Engineer: The target is a transposase family protein from Hugenholtzia roseola, possibly a single domain of it: MDFSLFISQMQDPRRRVGQRYPFDAMMWMIFLSIACGYESSRKMASFCKAQEDLFVRHFKLKHGVPSHVTFHSLLFHLNSHLFCDAF

The starting binder is a nanobody: QVQLVESGGGLVQAGGSLRLSCAVSGRALSPDIMGWFRQAPGKEREFVATIDIEDDYTLYADSVKGRFTISRDTAKNMVFLQMNSLKIEDTALYYCAVARYRRDSSGYPVPFSIYWGQGTQVTVSS

A model of the two together, with the target as the first chain:
Amino acid sequence: MDFSLFISQMQDPRRRVGQRYPFDAMMWMIFLSIACGYESSRKMASFCKAQEDLFVRHFKLKHGVPSHVTFHSLLFHLNSHLFCDAF
Amino acid sequence: QVQLVESGGGLVQAGGSLRLSCAVSGRALSPDIMGWFRQAPGKEREFVATIDIEDDYTLYADSVKGRFTISRDTAKNMVFLQMNSLKIEDTALYYCAVARYRRDSSGYPVPFSIYWGQGTQVTVSS
Repeated sequence: MDFSLFISQMQDPRRRVGQRYPFDAMMWMIFLSIACGYESSRKMASFCKAQEDLFVRHFKLKHGVPSHVTFHSLLFHLNSHLFCDAF
Repeated sequence: QVQLVESGGGLVQAGGSLRLSCAVSGRALSPDIMGWFRQAPGKEREFVATIDIEDDYTLYADSVKGRFTISRDTAKNMVFLQMNSLKIEDTALYYCAVARYRRDSSGYPVPFSIYWGQGTQVTVSS
């Protein structure tokens, strides 16, 4: 996926809908996955697939939960700290 | 710099209630999501309830929906979990967490950070 195209899909869902997975829903799914120990794109996809009915209902996902390819592309551009301070 | 302190855990009979509190202190952060997670011995950590700071949208795990309620007090920078109709399987160490991400000028999210408390034990007996 071209970087410009990927960025264009990351829009504020309050004002307009993204093309496939609205931005805030994707960030919420990433947060929940990482918080539960699912810290790779494949593990995030597995976590979300196991919870698919929940996420589709609450975020109104037209195309189901994101695939590992979608998570991989997003994580590549986040440049985020995926590890959290532990107890 | 950011500290989260949970309280309100303890031993309770099945069918009973507990209210957990999480105080967030430290340098000014604008967390985007706050929530509760739990981990029982030998099991993976699971989410319990989360709340979006911007619009107070809540998301509950199916195992607790209808029994647990997440809320917050923005004036005191606190998050709460009201737990009713407790079951033995609710026994776990409960953690408060806050997540923050910023958007750059293009709207791209950078960086993503999660801050955790030490946890408070909830034990439900028969």

Where do they meet?

Analyst: On a largely helical, hydrophobic patch around target Met27, Trp28, Phe31 and Leu32. The nanobody covers it with its three binding loops, CDR1 to CDR3, and part of its framework. Numbering is sequential along each chain, with no antibody scheme. Structures and outcomes alike are computed rather than measured, with each effect coming from a comparison of predicted interfaces.

Engineer: The starting design is the current lead until a swap improves on it. What happens with binder Leu59Gly?

Analyst: Leu59, in CDR2, rests against target Trp28, Leu54 and His58. The variant ranks far lower and has no reliable pose. Glycine has no side chain, so it probably leaves a gap among those residues.

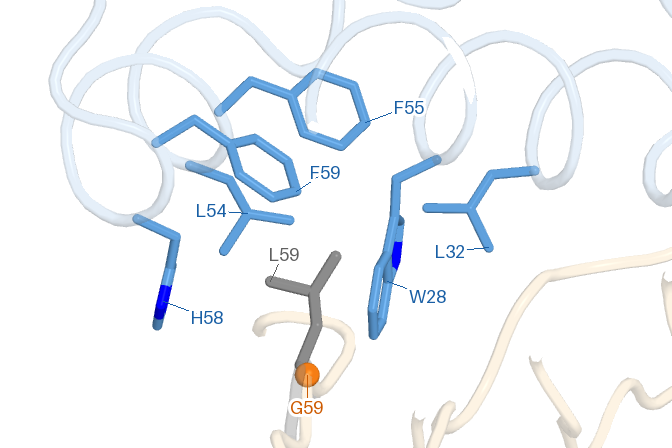
Leu59Gly overlaid on the earlier pose, with the old side chain gray, the new residue orange, and target residues including Trp28, Leu54 and His58 blue. Each close-up shows one of several predicted models, with close polar atoms joined by dashes; the text goes by what most predictions agree on, which may be fewer bonds.

Engineer: And Phe112Ala, in CDR3?

Analyst: Phe112 lies against target Met27 and Phe31. This step also ranks far lower, and the binder's placement is uncertain. A methyl group likely cannot cover the nonpolar surface that the ring does.

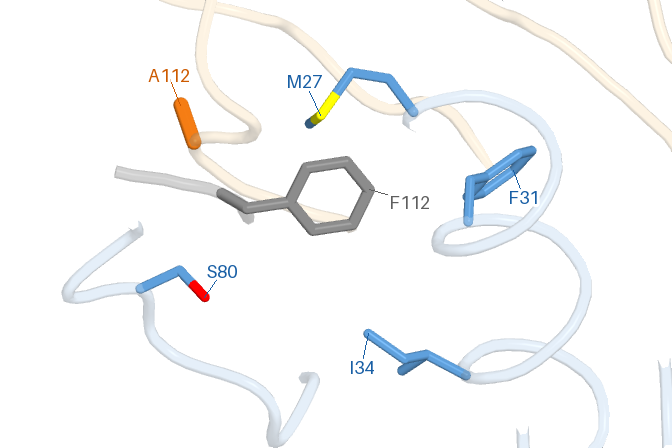
Phe112Ala overlaid on the earlier pose, near target Met27, Phe31 and Ile34.

Engineer: What does Leu59Arg do?

Analyst: It replaces the leucine touching target Trp28, Leu54 and His58, and the design ranks far lower. No dependable contacts emerge, but burying a long, charged side chain in that mostly oily spot is plausibly costly.

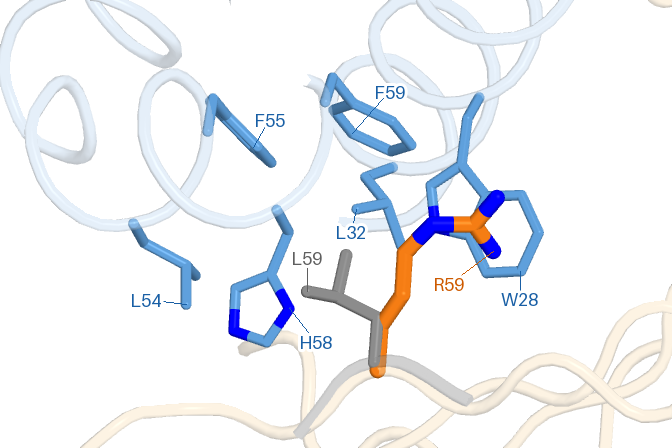
Leu59Arg on the earlier pose, with target Trp28, Leu54 and His58.

Engineer: Suppose Leu59Asn comes together with Arg103Pro.

Analyst: Leu59 has those same three partners, while Arg103, in CDR3, touches target Phe23 and forms a salt bridge with Asp24. The pair ranks far lower, without a trustworthy pose. Asparagine may be too polar for the leucine's place, though this step cannot separate the two swaps.

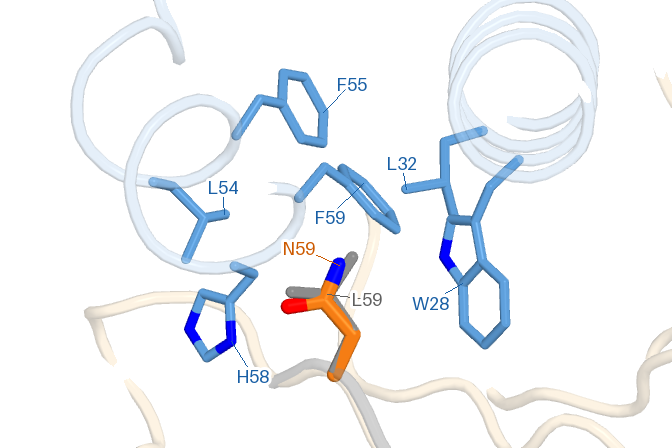
Leu59Asn on the earlier pose, among target Trp28, Leu54 and His58.

Engineer: How about Asp52Glu with Phe112Val?

Analyst: Asp52, in CDR2, leans on target Trp28, and Phe112 on target Met27 and Phe31. Together the swaps rank lower. The new contacts are uncertain, and either the longer acid or the missing ring could be responsible.

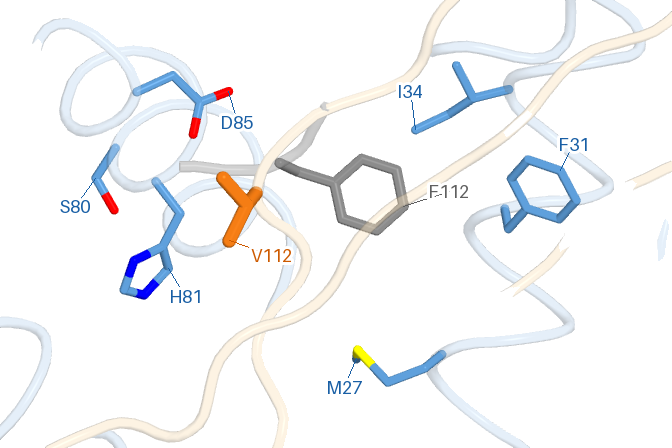
Phe112Val beside target Met27, Phe31 and Ile34.

Engineer: And Arg103Ala with Phe112Leu?

Analyst: The arginine meets target Phe23 and Asp24, and the phenylalanine meets target Met27 and Phe31. This design ranks lower than the current lead and has no settled placement. It gives up both a charge and an aromatic ring, and either loss might matter.

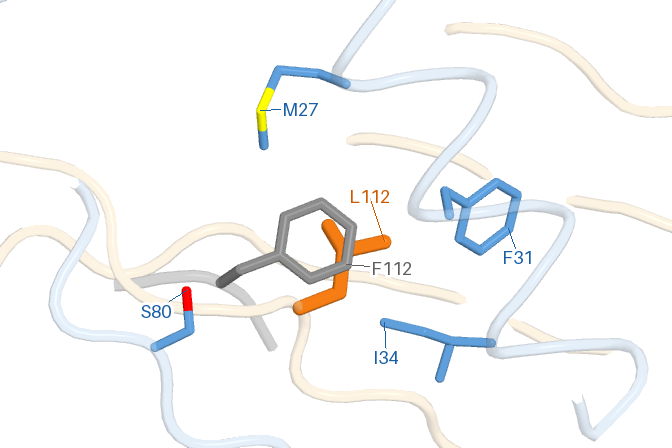
Phe112Leu with target Met27, Phe31, Ile34 and Ser80.

Engineer: What comes of Ile114Val?

Analyst: Ile114, late in CDR3, sits against target Phe31 and Ile34. Valine ranks lower. The pose is too uncertain to read, but having one carbon fewer may loosen the fit against that helix.

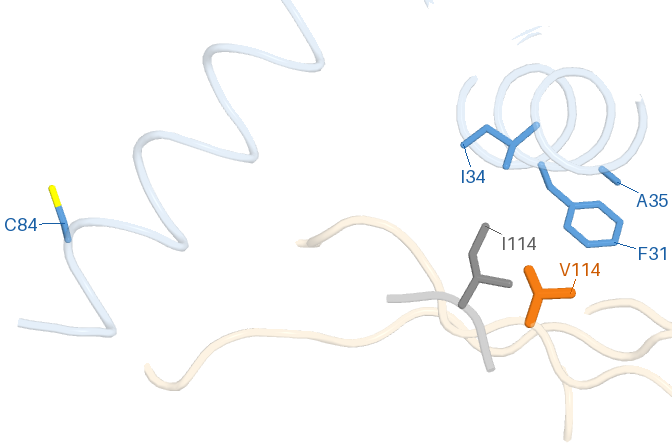
Ile114Val next to target Phe31, Ile34 and Ala35.

Engineer: What about Phe112Leu by itself?

Analyst: With only the ring on target Met27 and Phe31 replaced, the design ranks far lower. No reliable pose results. Leucine is hydrophobic too, so the ring's size or flat shape seems to count. The contacts do not explain why the drop is smaller alongside Arg103Ala.

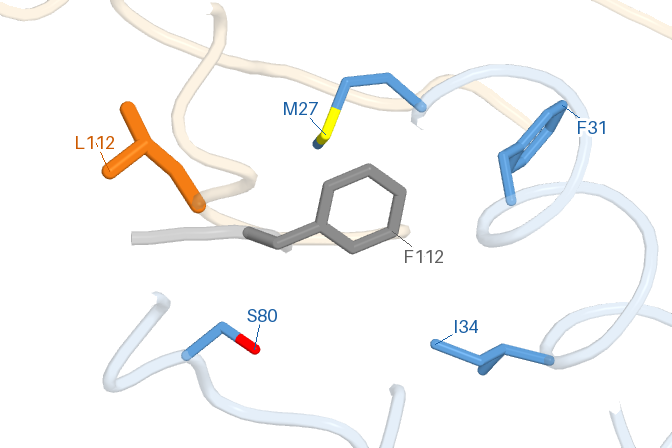
Phe112Leu overlaid on the earlier pose, near target Met27 and Phe31.

Engineer: And Arg103Met?

Analyst: Arg103 touches target Phe23 and pairs with Asp24. The methionine version ranks lower, with its placement unresolved. Methionine keeps much of the length but none of the charge, so the salt bridge may be useful in this pose.

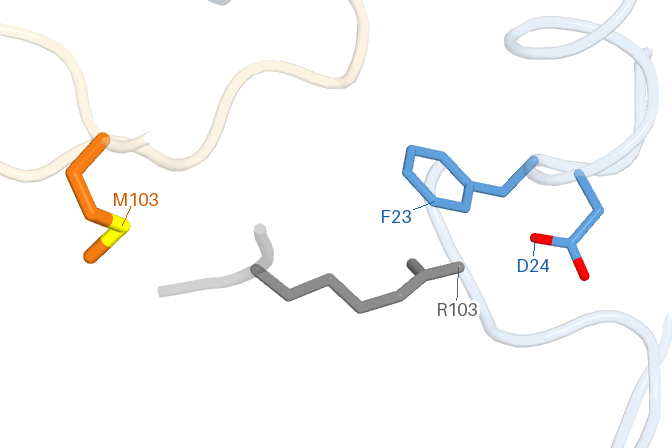
Arg103Met on the earlier pose, beside target Phe23 and Asp24.

Engineer: The next step combines Pro109Asp and Ile114Leu. How does it fare?

Analyst: Pro109, in CDR3, nestles among target Met10, Phe23, Met27 and Leu78, while Ile114 meets target Phe31 and Ile34. The combination ranks lower and yields no dependable pose. An acid in oily surroundings could be the cause, as could the altered branching at 114.

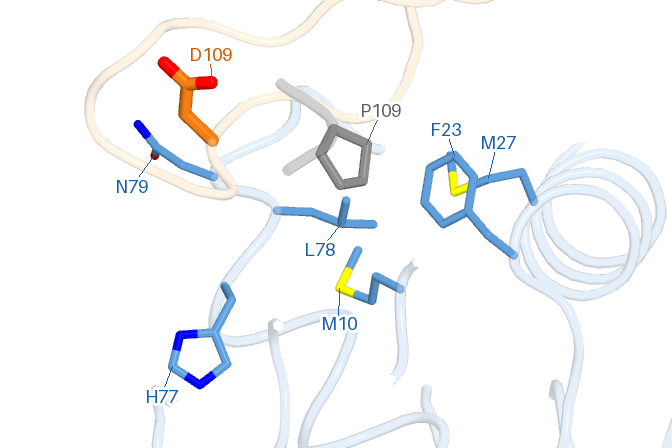
Pro109Asp on the earlier pose, among target Met10, Phe23, Met27 and Leu78.

Engineer: What does Phe112Ser give?

Analyst: It takes the ring away from target Met27 and Phe31, and it ranks lower. The new contacts are unclear. A small polar group probably suits that surface poorly, though why serine costs less than alanine or leucine is unexplained.

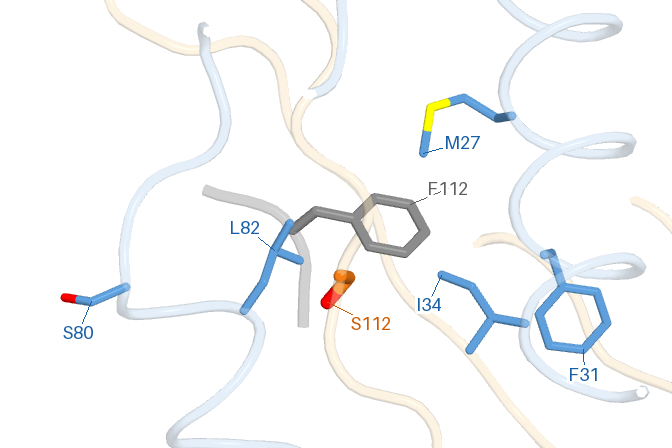
Phe112Ser near target Met27, Phe31 and Ile34.

Engineer: And Leu59Tyr?

Analyst: Exchanging the leucine between target Trp28, Leu54 and His58 for tyrosine ranks far lower. The binder cannot be placed with confidence. The ring may be too bulky, suggesting that this spot selects for shape as well as hydrophobicity.

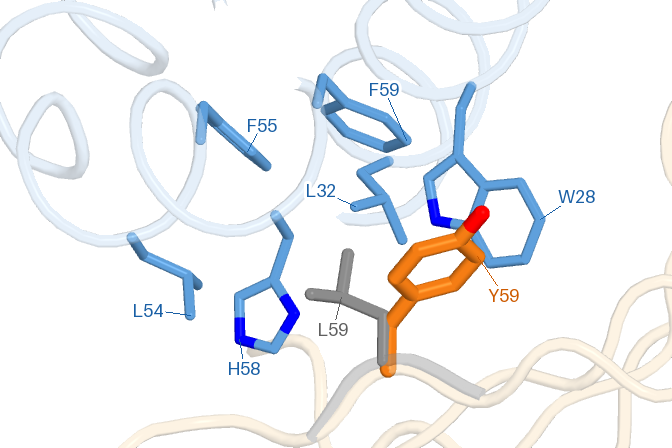
Leu59Tyr on the earlier pose, with target Trp28, Leu54, Phe55 and His58.

Engineer: How does Thr50Phe do?

Analyst: Thr50, in CDR2, touches target Trp28. Phenylalanine there ranks lower, again with an uncertain pose. A large ring may crowd a space that accommodates the compact threonine.

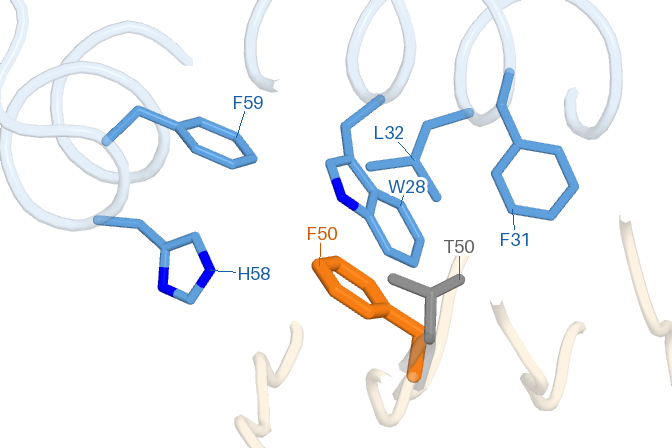
Thr50Phe beside target Trp28, Phe31 and Leu32.

Engineer: What about Asp52Val with Tyr108Gly?

Analyst: Asp52 lies on target Trp28. Tyr108, in CDR3, touches target Ile7, His77 and Leu78, and hydrogen-bonds to the Leu78 backbone. The pair ranks higher and becomes the current lead.

Val52 still meets Trp28, Gly108 has no steady partner, and the pose shifts. Binder Arg102 gains a salt bridge to target Asp24, while binder Arg45 and Trp116 reach target Cys36 and Ile34, respectively. Binder Tyr57 loses a hydrogen bond to target His58, Pro109 leaves target Phe23, and Phe112 leaves target Phe31. Valine may suit the tryptophan better than an acid does, and glycine may let the loop resettle, but neither can be credited alone.

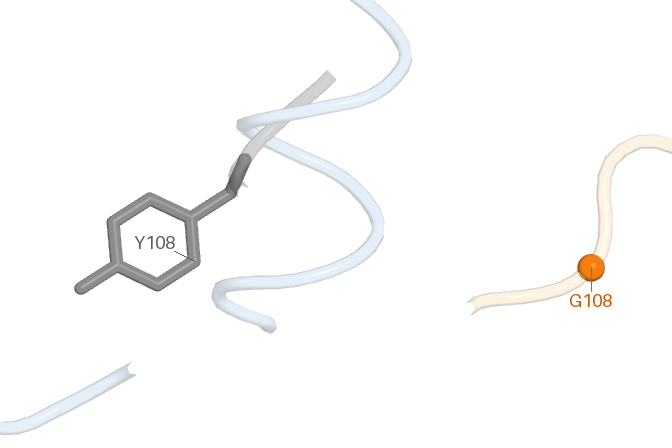
Tyr108Gly with the old binder overlaid on the new pose and no target residue close enough to draw.

Engineer: From that design, what do Arg103Trp and Phe112Leu do?

Analyst: Arg103 now touches target Ser8, hydrogen-bonds to the backbone of target Ser4, and uses its own backbone to bond with target Gln11. Phe112 lies among target Met27, Ile30, Ile34, Leu78 and Leu82. The variant ranks far lower, with no reliable pose. That fits the earlier cost of leucine at 112, although the bulky tryptophan may contribute.

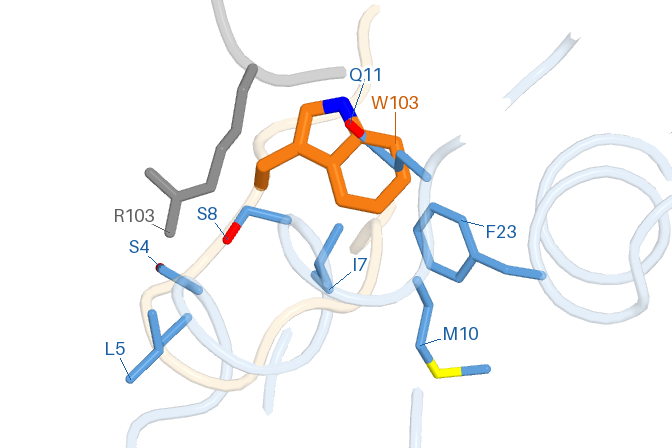
Arg103Trp on the earlier pose, near target Ser4, Ser8 and Gln11.

Engineer: And Leu59Thr?

Analyst: In the current lead, Leu59 still rests on target Trp28, Leu54 and His58. Threonine ranks far lower, and its contacts cannot be trusted. Being shorter and more polar, it probably fills the space poorly.

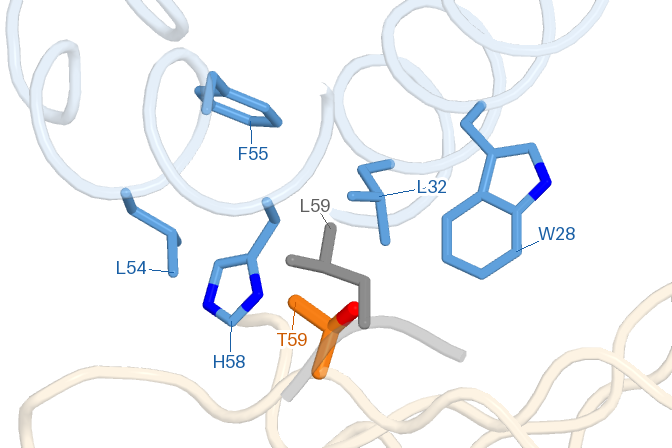
Leu59Thr among target Trp28, Leu54 and His58.

Engineer: What happens with Tyr57Asp?

Analyst: Tyr57, in CDR2, lies against target Arg20, Trp28 and His58. This step ranks far higher, so the swap joins the current lead. Asp57 keeps only the Trp28 contact, and binder Leu59 now also reaches target Phe55. Removing the large ring may let that leucine seat more fully. No salt bridge appears for Asp57, so the contacts do not point to charge pairing.

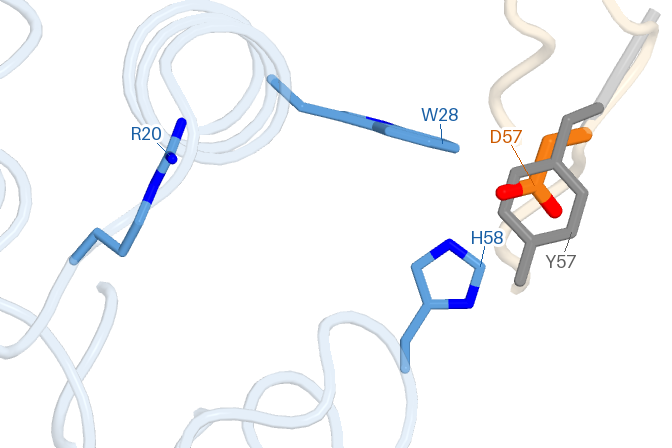
Tyr57Asp with target Arg20, Trp28 and His58.

Engineer: And Arg103Pro, on top of that?

Analyst: By now Arg103 only grazes target His81. Proline ranks higher and is carried forward. It just brushes target Met1, Phe6 and Leu82, but the pose shifts. Binder Asp57 gains a hydrogen bond to target His58, Val110 meets target Ile34, and Pro111 meets target Met27. Binder Glu54 moves away from the like charge of target Asp24, while binder Arg45 and Ala97 lose their contacts with target Cys36 and Phe31.

Proline restricts the backbone, so the benefit may come from loop shape. Its earlier appearance was in a different design and alongside Leu59Asn, which could have masked any gain.

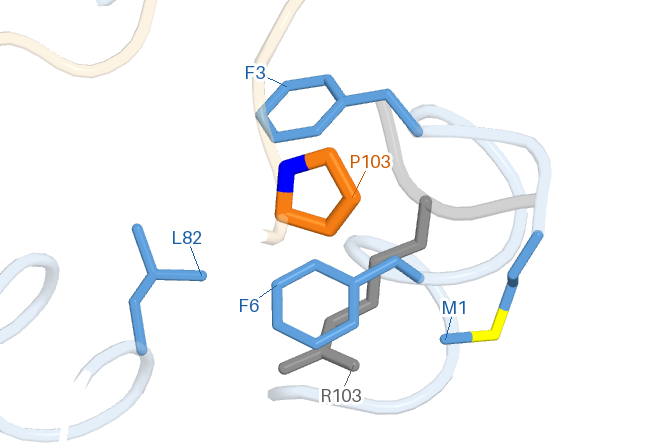
Arg103Pro with the old binder overlaid on the new pose, near target Met1, Phe3, Phe6 and Leu82.

Engineer: What does Gly107Ala change?

Analyst: Gly107, in CDR3, has no lasting contact with the target. The variant ranks about the same, and the current lead stays. Alanine finds no steady partner either, which probably explains why the extra methyl matters little.

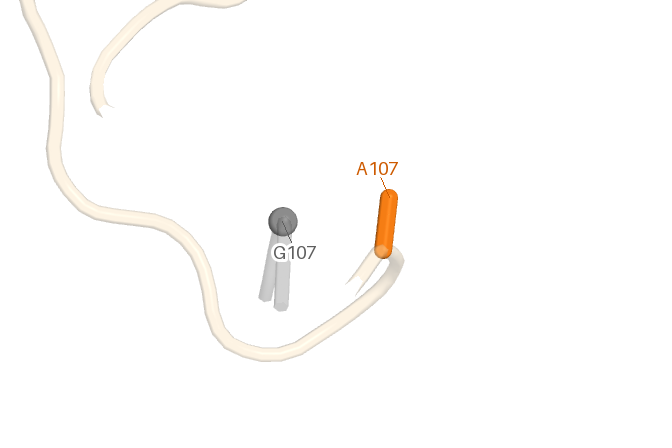
Gly107Ala with the old binder overlaid on the new pose and no target residue near enough to show.

Engineer: Which design comes out best overall?

Analyst: The one carrying Asp52Val, Tyr57Asp, Arg103Pro and Tyr108Gly. It ranks far higher than the start, and its interface is predicted with confidence. Its sequence is: QVQLVESGGGLVQAGGSLRLSCAVSGRALSPDIMGWFRQAPGKEREFVATIVIEDDDTLYADSVKGRFTISRDTAKNMVFLQMNSLKIEDTALYYCAVARYRPDSSGGPVPFSIYWGQGTQVTVSS

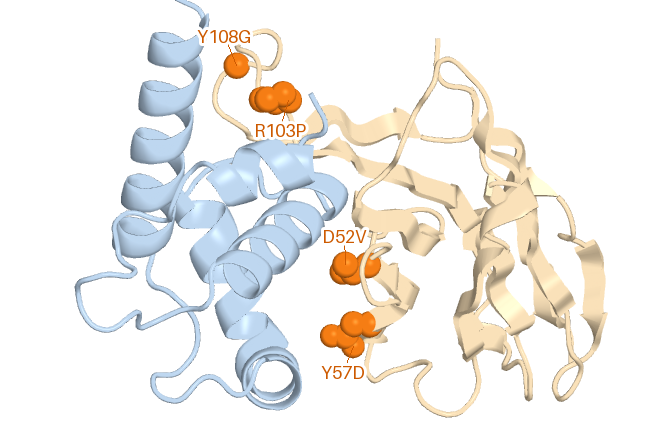
The whole final complex, with the target pale blue, the binder pale orange, and side chains that differ from the start as orange spheres.

Engineer: So what does this target want from a binder?

Analyst: The predictions favor closely fitted hydrophobic side chains over its helices. Binder position 59 prefers leucine, against target Trp28, Leu54, Phe55 and His58. Position 112 prefers phenylalanine, against target Met27, Ile30 and Phe31, and position 114 does better with isoleucine than valine, against target Phe31 and Ile34.

The framework adds modelled contacts that no swap tests. Binder Phe37 and Phe47 cover target Leu32 and Cys36, binder Glu44 hydrogen-bonds to target Tyr38, and binder Asp62 pairs with target Arg57.

Around target Trp28, the predictions favor compact binder residues: threonine at 50, aspartate at 57 and valine at 52, though valine is only seen together with glycine at 108. In CDR3 they favor proline at 103 once the arginine there has little left to touch. They disfavor shrinking, enlarging or charging position 59, removing the ring at 112, and placing a bulky ring at 50 or 57.